# Fitting a nanobody to a greasy, charged cleft

Some protein surfaces ask a binder for two things at once. This one offers a patch of oily side chains, which favors burying hydrophobic groups, beside a rim of charged and polar residues, which favors partners of matching charge. A binder has to serve both without stranding a charge in the grease.

The target is 3-oxoacyl-ACP reductase from Hyphomicrobiales, an enzyme of a family that works in fatty acid synthesis. The binder is a nanobody, numbered sequentially along the chain shown.

Target sequence: MDSASSFNNKVVLITGAARGIGKATAIEFAKNNAKVIAVSRTKNDLLELQSQFPKNIEVWNFDITGDEFFAKMESLDRLDICINNAGVNKPKLIEDVDDATLDLMLDLNIRATFRTSKIAVKLMKKINQGVIINVTSQMGHVGSPSRTVYCLTKHAVEGLTKALAVEVAPSNIRVCSIAPTFADTPMTKPMFKDENFKNFVYGMIPMQKLVDVQDIVDGILYLCSPKAKMITGTSLLIDGGWTAH

Starting binder sequence: QVQLVESGGGLVQAGDSLRLSCAASGRILGVIGTGWFRQALGKEREFVAVIEEDGSRTYYTDSVKGRFTISRDNAKNTVYLQMNSLKPEDTAVYYCARLTFDDEDDPFLKYLKIYWGQGTQVTVSS

Predicted complex (target, then binder):
Amino acid sequence: MDSASSFNNKVVLITGAARGIGKATAIEFAKNNAKVIAVSRTKNDLLELQSQFPKNIEVWNFDITGDEFFAKMESLDRLDICINNAGVNKPKLIEDVDDATLDLMLDLNIRATFRTSKIAVKLMKKINQGVIINVTSQMGHVGSPSRTVYCLTKHAVEGLTKALAVEVAPSNIRVCSIAPTFADTPMTKPMFKDENFKNFVYGMIPMQKLVDVQDIVDGILYLCSPKAKMITGTSLLIDGGWTAH
Amino acid sequence: QVQLVESGGGLVQAGDSLRLSCAASGRILGVIGTGWFRQALGKEREFVAVIEEDGSRTYYTDSVKGRFTISRDNAKNTVYLQMNSLKPEDTAVYYCARLTFDDEDDPFLKYLKIYWGQGTQVTVSS
Repeated sequence: MDSASSFNNKVVLITGAARGIGKATAIEFAKNNAKVIAVSRTKNDLLELQSQFPKNIEVWNFDITGDEFFAKMESLDRLDICINNAGVNKPKLIEDVDDATLDLMLDLNIRATFRTSKIAVKLMKKINQGVIINVTSQMGHVGSPSRTVYCLTKHAVEGLTKALAVEVAPSNIRVCSIAPTFADTPMTKPMFKDENFKNFVYGMIPMQKLVDVQDIVDGILYLCSPKAKMITGTSLLIDGGWTAH
Repeated sequence: QVQLVESGGGLVQAGDSLRLSCAASGRILGVIGTGWFRQALGKEREFVAVIEEDGSRTYYTDSVKGRFTISRDNAKNTVYLQMNSLKPEDTAVYYCARLTFDDEDDPFLKYLKIYWGQGTQVTVSS
């Protein structure tokens, strides 16, 4: 599989690109010769990312809920791939969720994703091709205590993924989601050498491993590649089997 | 504000028993279990025992199986470690730990996060 030839000169916009999945995705597309537009509110992290790939990564320092971002996005000549990765979670029991927290999560996780996708579709229809990837979560498929708003927003984006995919398929535009789960940290890795502690932590994960950021990035690039040409309207769960049981 | 308070440590002879207690206060969201780690002088902190938050399962490091028993009193929000047949090798500072998957800083990747107590010394003389 030659993924480098699949992305040469493709224009890829990634929200939430300054850290985590978004950053790793931007790097991988840049390594595969894409033109990456990396969008984030955190300017210093974006500048560091651009310095590593000055030929392939263009940085946009914007709030993705703001009209300035949408206006700049509308000015693009083309867009081949749109990765809706920005999001936020503020865990609280339902009685402790104030209106400001609710509005924040609705605005960023749902409204910004919807508005970004709307503009992406307009651009992609001009060239009769495109891929939209919505980074969701296992909590777009199941519930969890203290995550009522987060689960609400991620289920909504799974619904958007399905409806939009059906609507834009005649224009050769694919829309998928990717739904990741847990990762480990350097602080906790030595503890997993104890097999009994490992069994405790991984008891709900059939694969008995936490997901790495690279596992998710590989899924995103696959879904964006020509090898996935008949894959649309679906969610790729990368959760070690958690939600299957 | 979350606090974990250990008690029950002390100096004992080999073969003796001790019971450690860990009382939790404050609210931690998404707790998957509460347990004990220990740290001997000059060594890294190691897993001892954990009980799942619903009390259904217990897990022990191999060196303490059959000697230590972890249990939970839900009414008191307290976890106990009954340590029987103590050996000099069990000498350590014992830390209560509450374990959660935290996704506040990165909503797509959950990380195992451990809230630690202050520790209680257990010394087993030969």

In the starting model, the binder's Phe37, Phe47, Leu99 and Leu112 cover the target's Phe197, with Met191 and Phe192 close by. At the rim, the binder's Arg27 pairs with the target's Asp96, and its Asp103 with the target's Arg147. CDR3, the long third loop, supplies much of the contact.

Everything here is computed: the structures are models, and each outcome comes from a structure prediction model's view of the interface, not from a laboratory measurement. Each step changes the running best, the most favorable design so far.

## Step 1: Ile114 to Tyr

The mutation is Ile114 to Tyr, near the end of CDR3. Ile114 rests against the target's Met191. Evaluated in the model, this binder is predicted to bind about as strongly as the running best, which stays unchanged. Tyr114 keeps Met191 and adds Lys189 and Phe197, while Phe108, Leu109 and Leu112 each lose a contact elsewhere. Gains and losses may simply cancel.

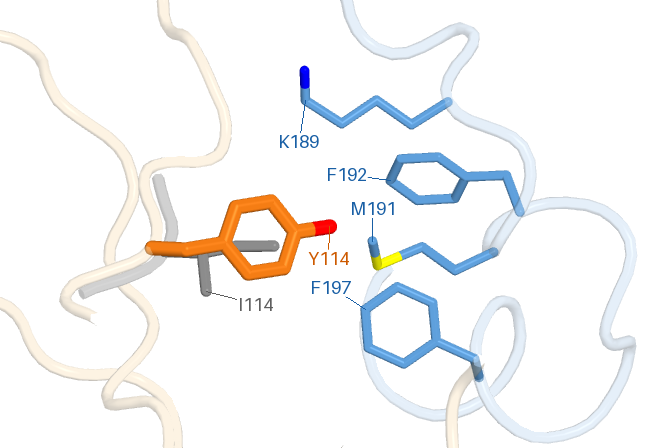
Ile114 to Tyr, with the old side chain in gray, the new one in orange and target residues Lys189, Met191, Phe192 and Phe197 in blue. In every panel, a dashed line is a polar contact in that particular model; the description keeps to bonds found in a majority of the models.

## Step 2: Glu104 to Gln

The mutation is Glu104 to Gln, in CDR3. Glu104 lies against the target's Pro91 and has no charged partner. The computed interface is likely equal to that of the running best, which is kept. Gln104 leaves Pro91 and only grazes Asn89. The negative charge probably contributes little here, since nothing pairs with it.

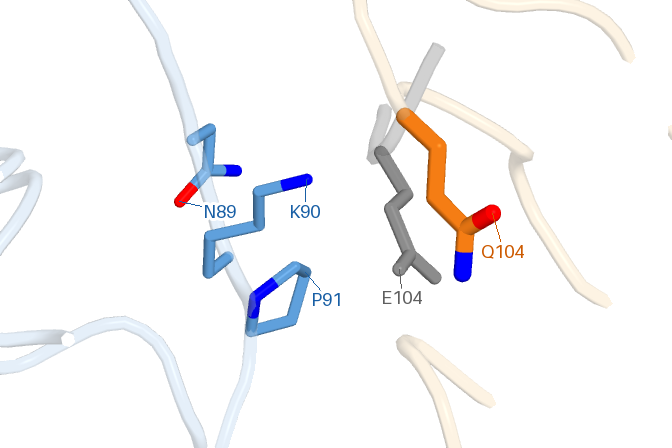
Glu104 to Gln, shown with target residues Asn89, Lys90 and Pro91.

## Step 3: Tyr111 to Leu

The mutation is Tyr111 to Leu, in CDR3. Tyr111 sits against the target's Ala183 and Thr185. As far as predicted binding goes, the change is neutral, and the running best stands. Leu111 makes only a light touch on Thr185, and Pro107, Phe108 and Leu109 each lose a contact. Those losses would suggest a penalty, so the contacts don't explain the result.

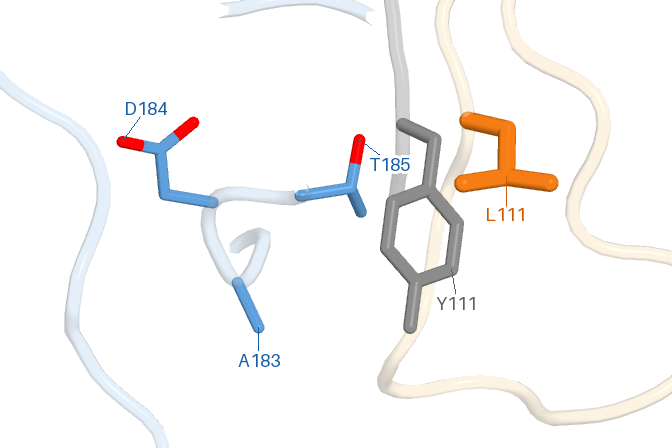
Tyr111 to Leu, shown with target residues Ala183, Asp184 and Thr185.

## Step 4: Leu29 to Tyr, Pro107 to Val and Lys110 to Gly

Three mutations arrive together: Leu29 to Tyr in CDR1, and Pro107 to Val and Lys110 to Gly in CDR3. Leu29 covers the target's Pro91 and Lys92. Pro107 touches Gly87, Val88 and Tyr150, and its backbone hydrogen-bonds to Tyr150. Lys110 lies along Met139 and Phe182, while its backbone bonds to that of Ala183.

On a quick pass, the trio seems to help predicted binding, and all three mutations carry forward. Tyr29 keeps its old contacts, adds Leu93 and Ser146, and hydrogen-bonds to Asp96. Val107 now meets Arg19, and Gly110 keeps the backbone bond to Ala183. Tyr29 gains the most contacts, but nothing here separates its effect from the other two.

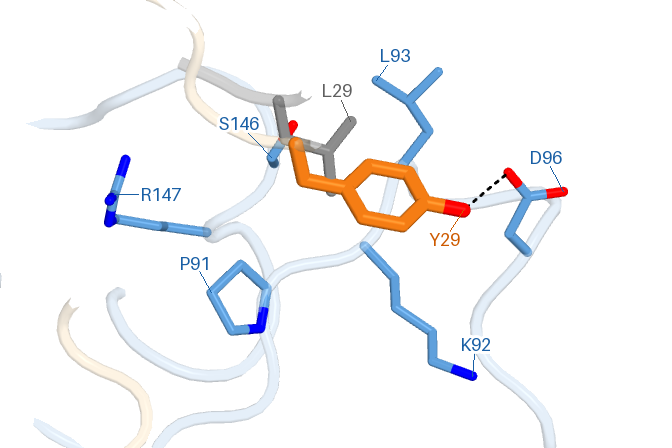
Leu29 to Tyr, shown with target residues Pro91, Lys92, Leu93, Asp96, Ser146 and Arg147.

## Step 5: Phe101 to Trp

The mutation is Phe101 to Trp, in CDR3. Phe101 leans on the target's Phe182, and its backbone hydrogen-bonds to Arg147. After the change, the predicted affinity for the target is higher, and Trp101 joins the running best. The backbone bond and Phe182 contact remain, while Trp101 also reaches Val201, Leu210 and Trp242. The larger aromatic side chain likely buries more oily surface.

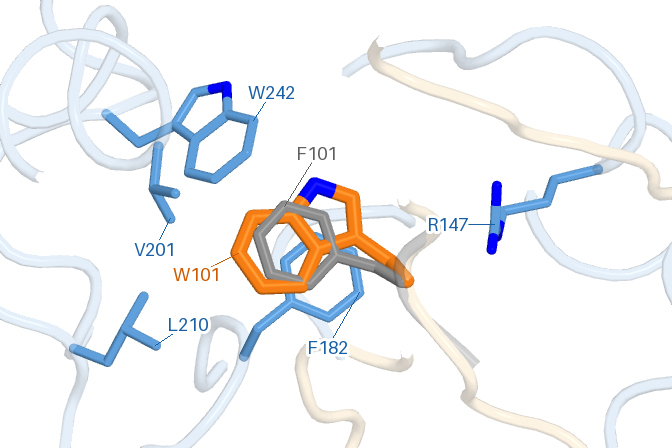
Phe101 to Trp, shown with target residues Arg147, Phe182, Val201, Leu210 and Trp242.

## Step 6: Gly110 to Arg

The mutation is Gly110 to Arg, at a CDR3 position already changed in step 4. Gly110 has no side chain and contributes its backbone bond to the target's Ala183. Evaluated against the running best, this binder is predicted to bind more weakly, so Gly110 stays. Arg110 keeps the backbone bond, hydrogen-bonds to Tyr150 and to the backbone of Thr136, and lies against Phe182. The added contacts don't explain the loss; the cost of fitting a bulky, charged side chain may outweigh them.

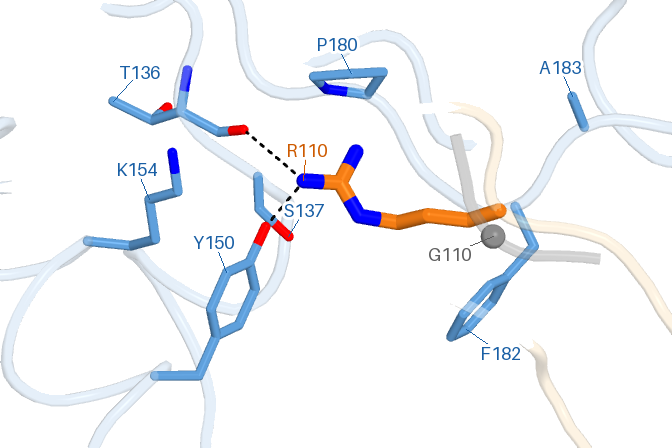
Gly110 to Arg, shown with target residues Thr136, Ser137, Tyr150, Lys154, Pro180, Phe182 and Ala183.

## Step 7: Ile114 to Gln

The mutation is Ile114 to Gln, returning to the position of step 1. Ile114 still rests against the target's Met191. The computed interface is likely far worse than that of the running best, and Ile114 is retained. Gln114 still touches Met191, though Tyr29 loses Ser146. A polar side chain is probably a poor match for this oily neighbor, even when contact survives.

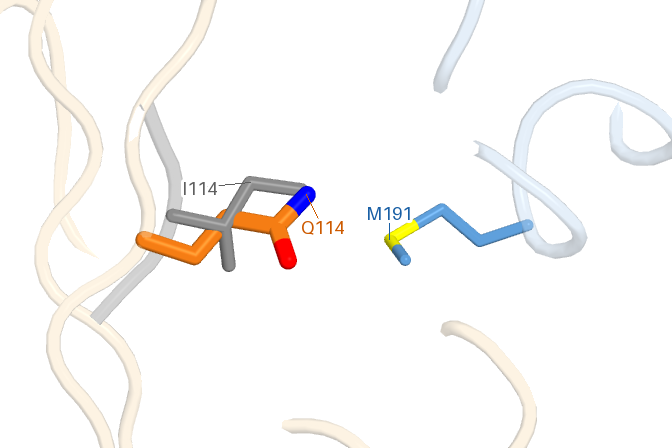
Ile114 to Gln, shown with target residue Met191.

## Step 8: Gly30 to Ser

The mutation is Gly30 to Ser, in CDR1. Gly30 only brushes the target's Ser146 and Arg147. As far as predicted binding goes, this is neutral, and the running best keeps Gly30. Ser30 forms a hydrogen bond to Arg147. That residue already pairs with the binder's Asp103, so one more polar contact may add little.

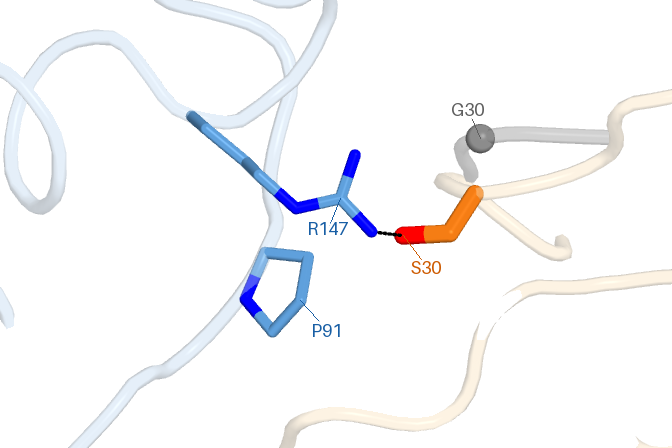
Gly30 to Ser, shown with target residues Pro91 and Arg147.

## Step 9: Asp103 to Ser

The mutation is Asp103 to Ser, in CDR3. Asp103 forms a salt bridge with the target's Arg147, hydrogen-bonds to Asn89 and touches Phe182. On a quick pass, the change seems to hurt predicted binding badly, and Asp103 stays. Ser103 just grazes Asn89, and neighboring Glu104 lets go of Pro91. Serine has no charge to offer Arg147, which likely accounts for much of the drop.

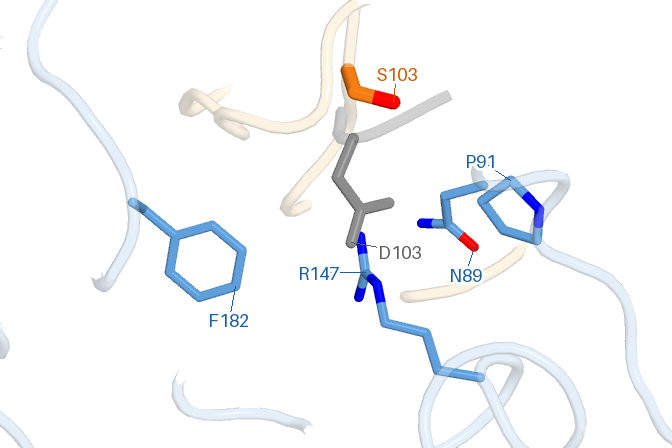
Asp103 to Ser, shown with target residues Asn89, Pro91, Arg147 and Phe182.

## Step 10: Tyr29 to Phe

The mutation is Tyr29 to Phe, which removes only a hydroxyl group. Tyr29 covers the target's Pro91, Lys92, Leu93 and Ser146, and hydrogen-bonds to Asp96. After the change, the predicted affinity is lower, so Tyr29 remains. Phe29 keeps all four packing contacts but loses the bond to Asp96; nearby, Val107 trades Arg19 for Gly87. The missing hydrogen bond is the likeliest reason.

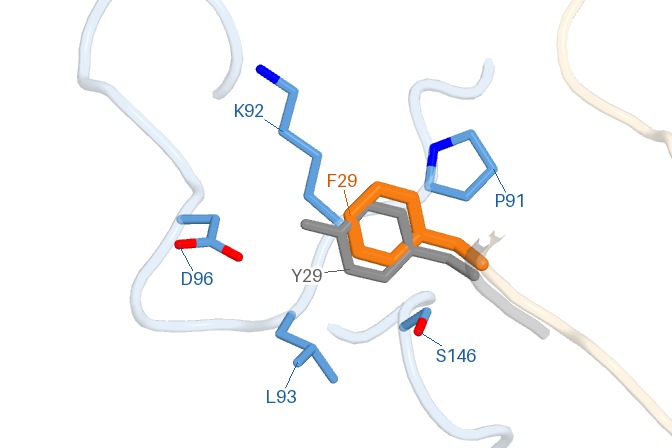
Tyr29 to Phe, shown with target residues Pro91, Lys92, Leu93, Asp96 and Ser146.

## Step 11: Ile114 to Arg

The mutation is Ile114 to Arg, at the position of steps 1 and 7. Ile114 is in contact with the target's Met191. Evaluated in the model, this binder is predicted to bind far more weakly than the running best, which keeps Ile114. The model does not settle on a reliable placement for Arg114, so no new contacts can be read. A positive charge beside an oily methionine is a plausible cause.

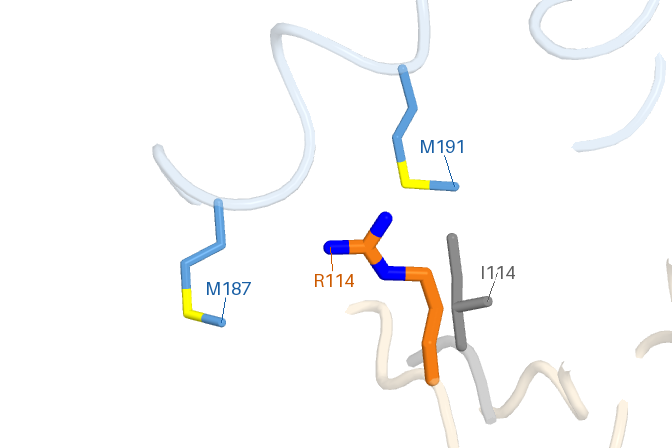
Ile114 to Arg, shown with target residues Met187 and Met191.

## Step 12: Asp105 to Ser

The mutation is Asp105 to Ser, in CDR3. Asp105 has no steady contact with the target in the running best. The computed interface is likely worse than before, and Asp105 stays. Ser105 skims Arg19, Gly87 and Val88, while Tyr29 loses Ser146. The contacts explain little, though losing a negative charge near Arg19 may matter.

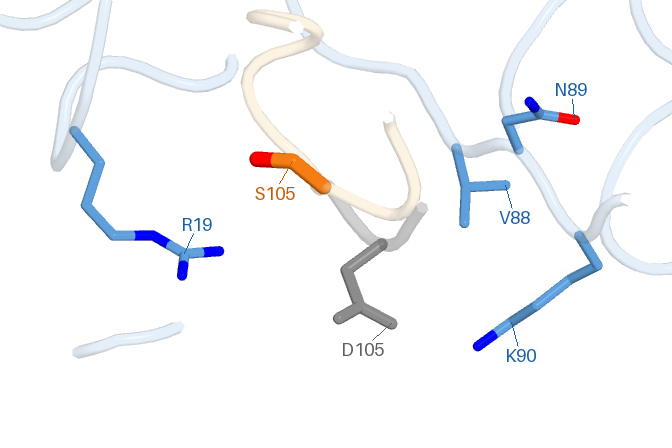
Asp105 to Ser, shown with target residues Arg19, Val88, Asn89 and Lys90.

## Step 13: Phe108 to Ile

The mutation is Phe108 to Ile, in CDR3. In the running best, Phe108 has only a faint contact with the target's Ile21. As far as predicted binding goes, the change is beneficial, and Ile108 carries forward. It settles against Gly20, and neighboring Leu109 gains Ile216. A smaller oily side chain may simply fit better here.

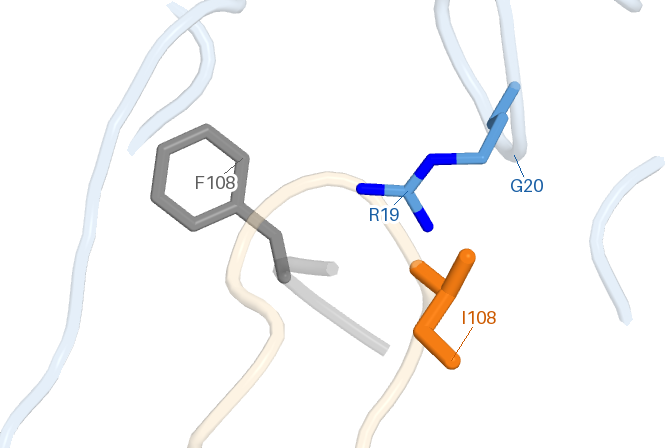
Phe108 to Ile, with the old binder laid onto the new pose and target residues Arg19 and Gly20 shown.

## Step 14: Glu52 to Asp

The mutation is Glu52 to Asp, in CDR2. Glu52 lies against the target's Phe200. On a quick pass, the change seems neutral for predicted binding, and Glu52 is kept. Asp52 has the same charge on a shorter side chain and only skims Phe200. That contact probably carries little weight.

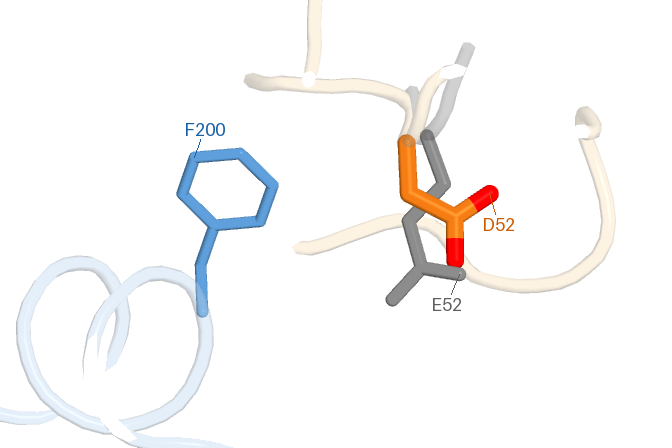
Glu52 to Asp, shown with target residue Phe200.

## The overall best

The best design is the one reached at step 13, with Tyr29, Trp101, Val107, Ile108 and Gly110. It is predicted to be far better than the start, though the model is only moderately confident in its interface.

Final binder sequence: QVQLVESGGGLVQAGDSLRLSCAASGRIYGVIGTGWFRQALGKEREFVAVIEEDGSRTYYTDSVKGRFTISRDNAKNTVYLQMNSLKPEDTAVYYCARLTWDDEDDVILGYLKIYWGQGTQVTVSS

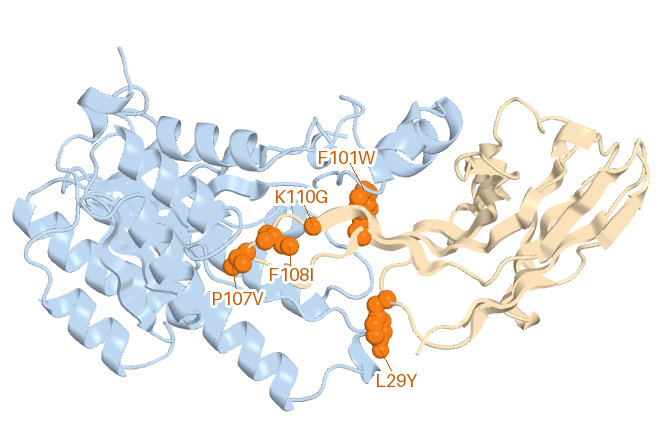
The whole final complex, with the target in pale blue, the binder in pale orange and the side chains that differ from the start as orange spheres.

## What this target wants from a binder

The predictions favor matching each region's chemistry. Facing Met191, position 114 wants an oily or aromatic side chain: Ile and Tyr score alike, while Gln and Arg fall far behind. At 101, a broad aromatic reaches the pocket around Phe182, Val201, Leu210 and Trp242, and Trp is favored over Phe.

At the rim, position 103 wants a negative charge for Arg147, and Ser is a poor substitute. Position 29 wants an aromatic ring with a hydroxyl that can bond to Asp96. Asp is also favored over Ser at 105, for less obvious reasons.

Near Gly20, position 108 favors Ile over Phe. At 110, Gly is favored over Arg, but its advantage over Lys was never isolated, nor was that of Val over Pro at 107. Positions 30, 52, 104 and 111 tolerated the single changes tried. Above all, avoid placing polar or charged groups against Met191, removing the charge that meets Arg147, or assuming that more contacts mean better binding.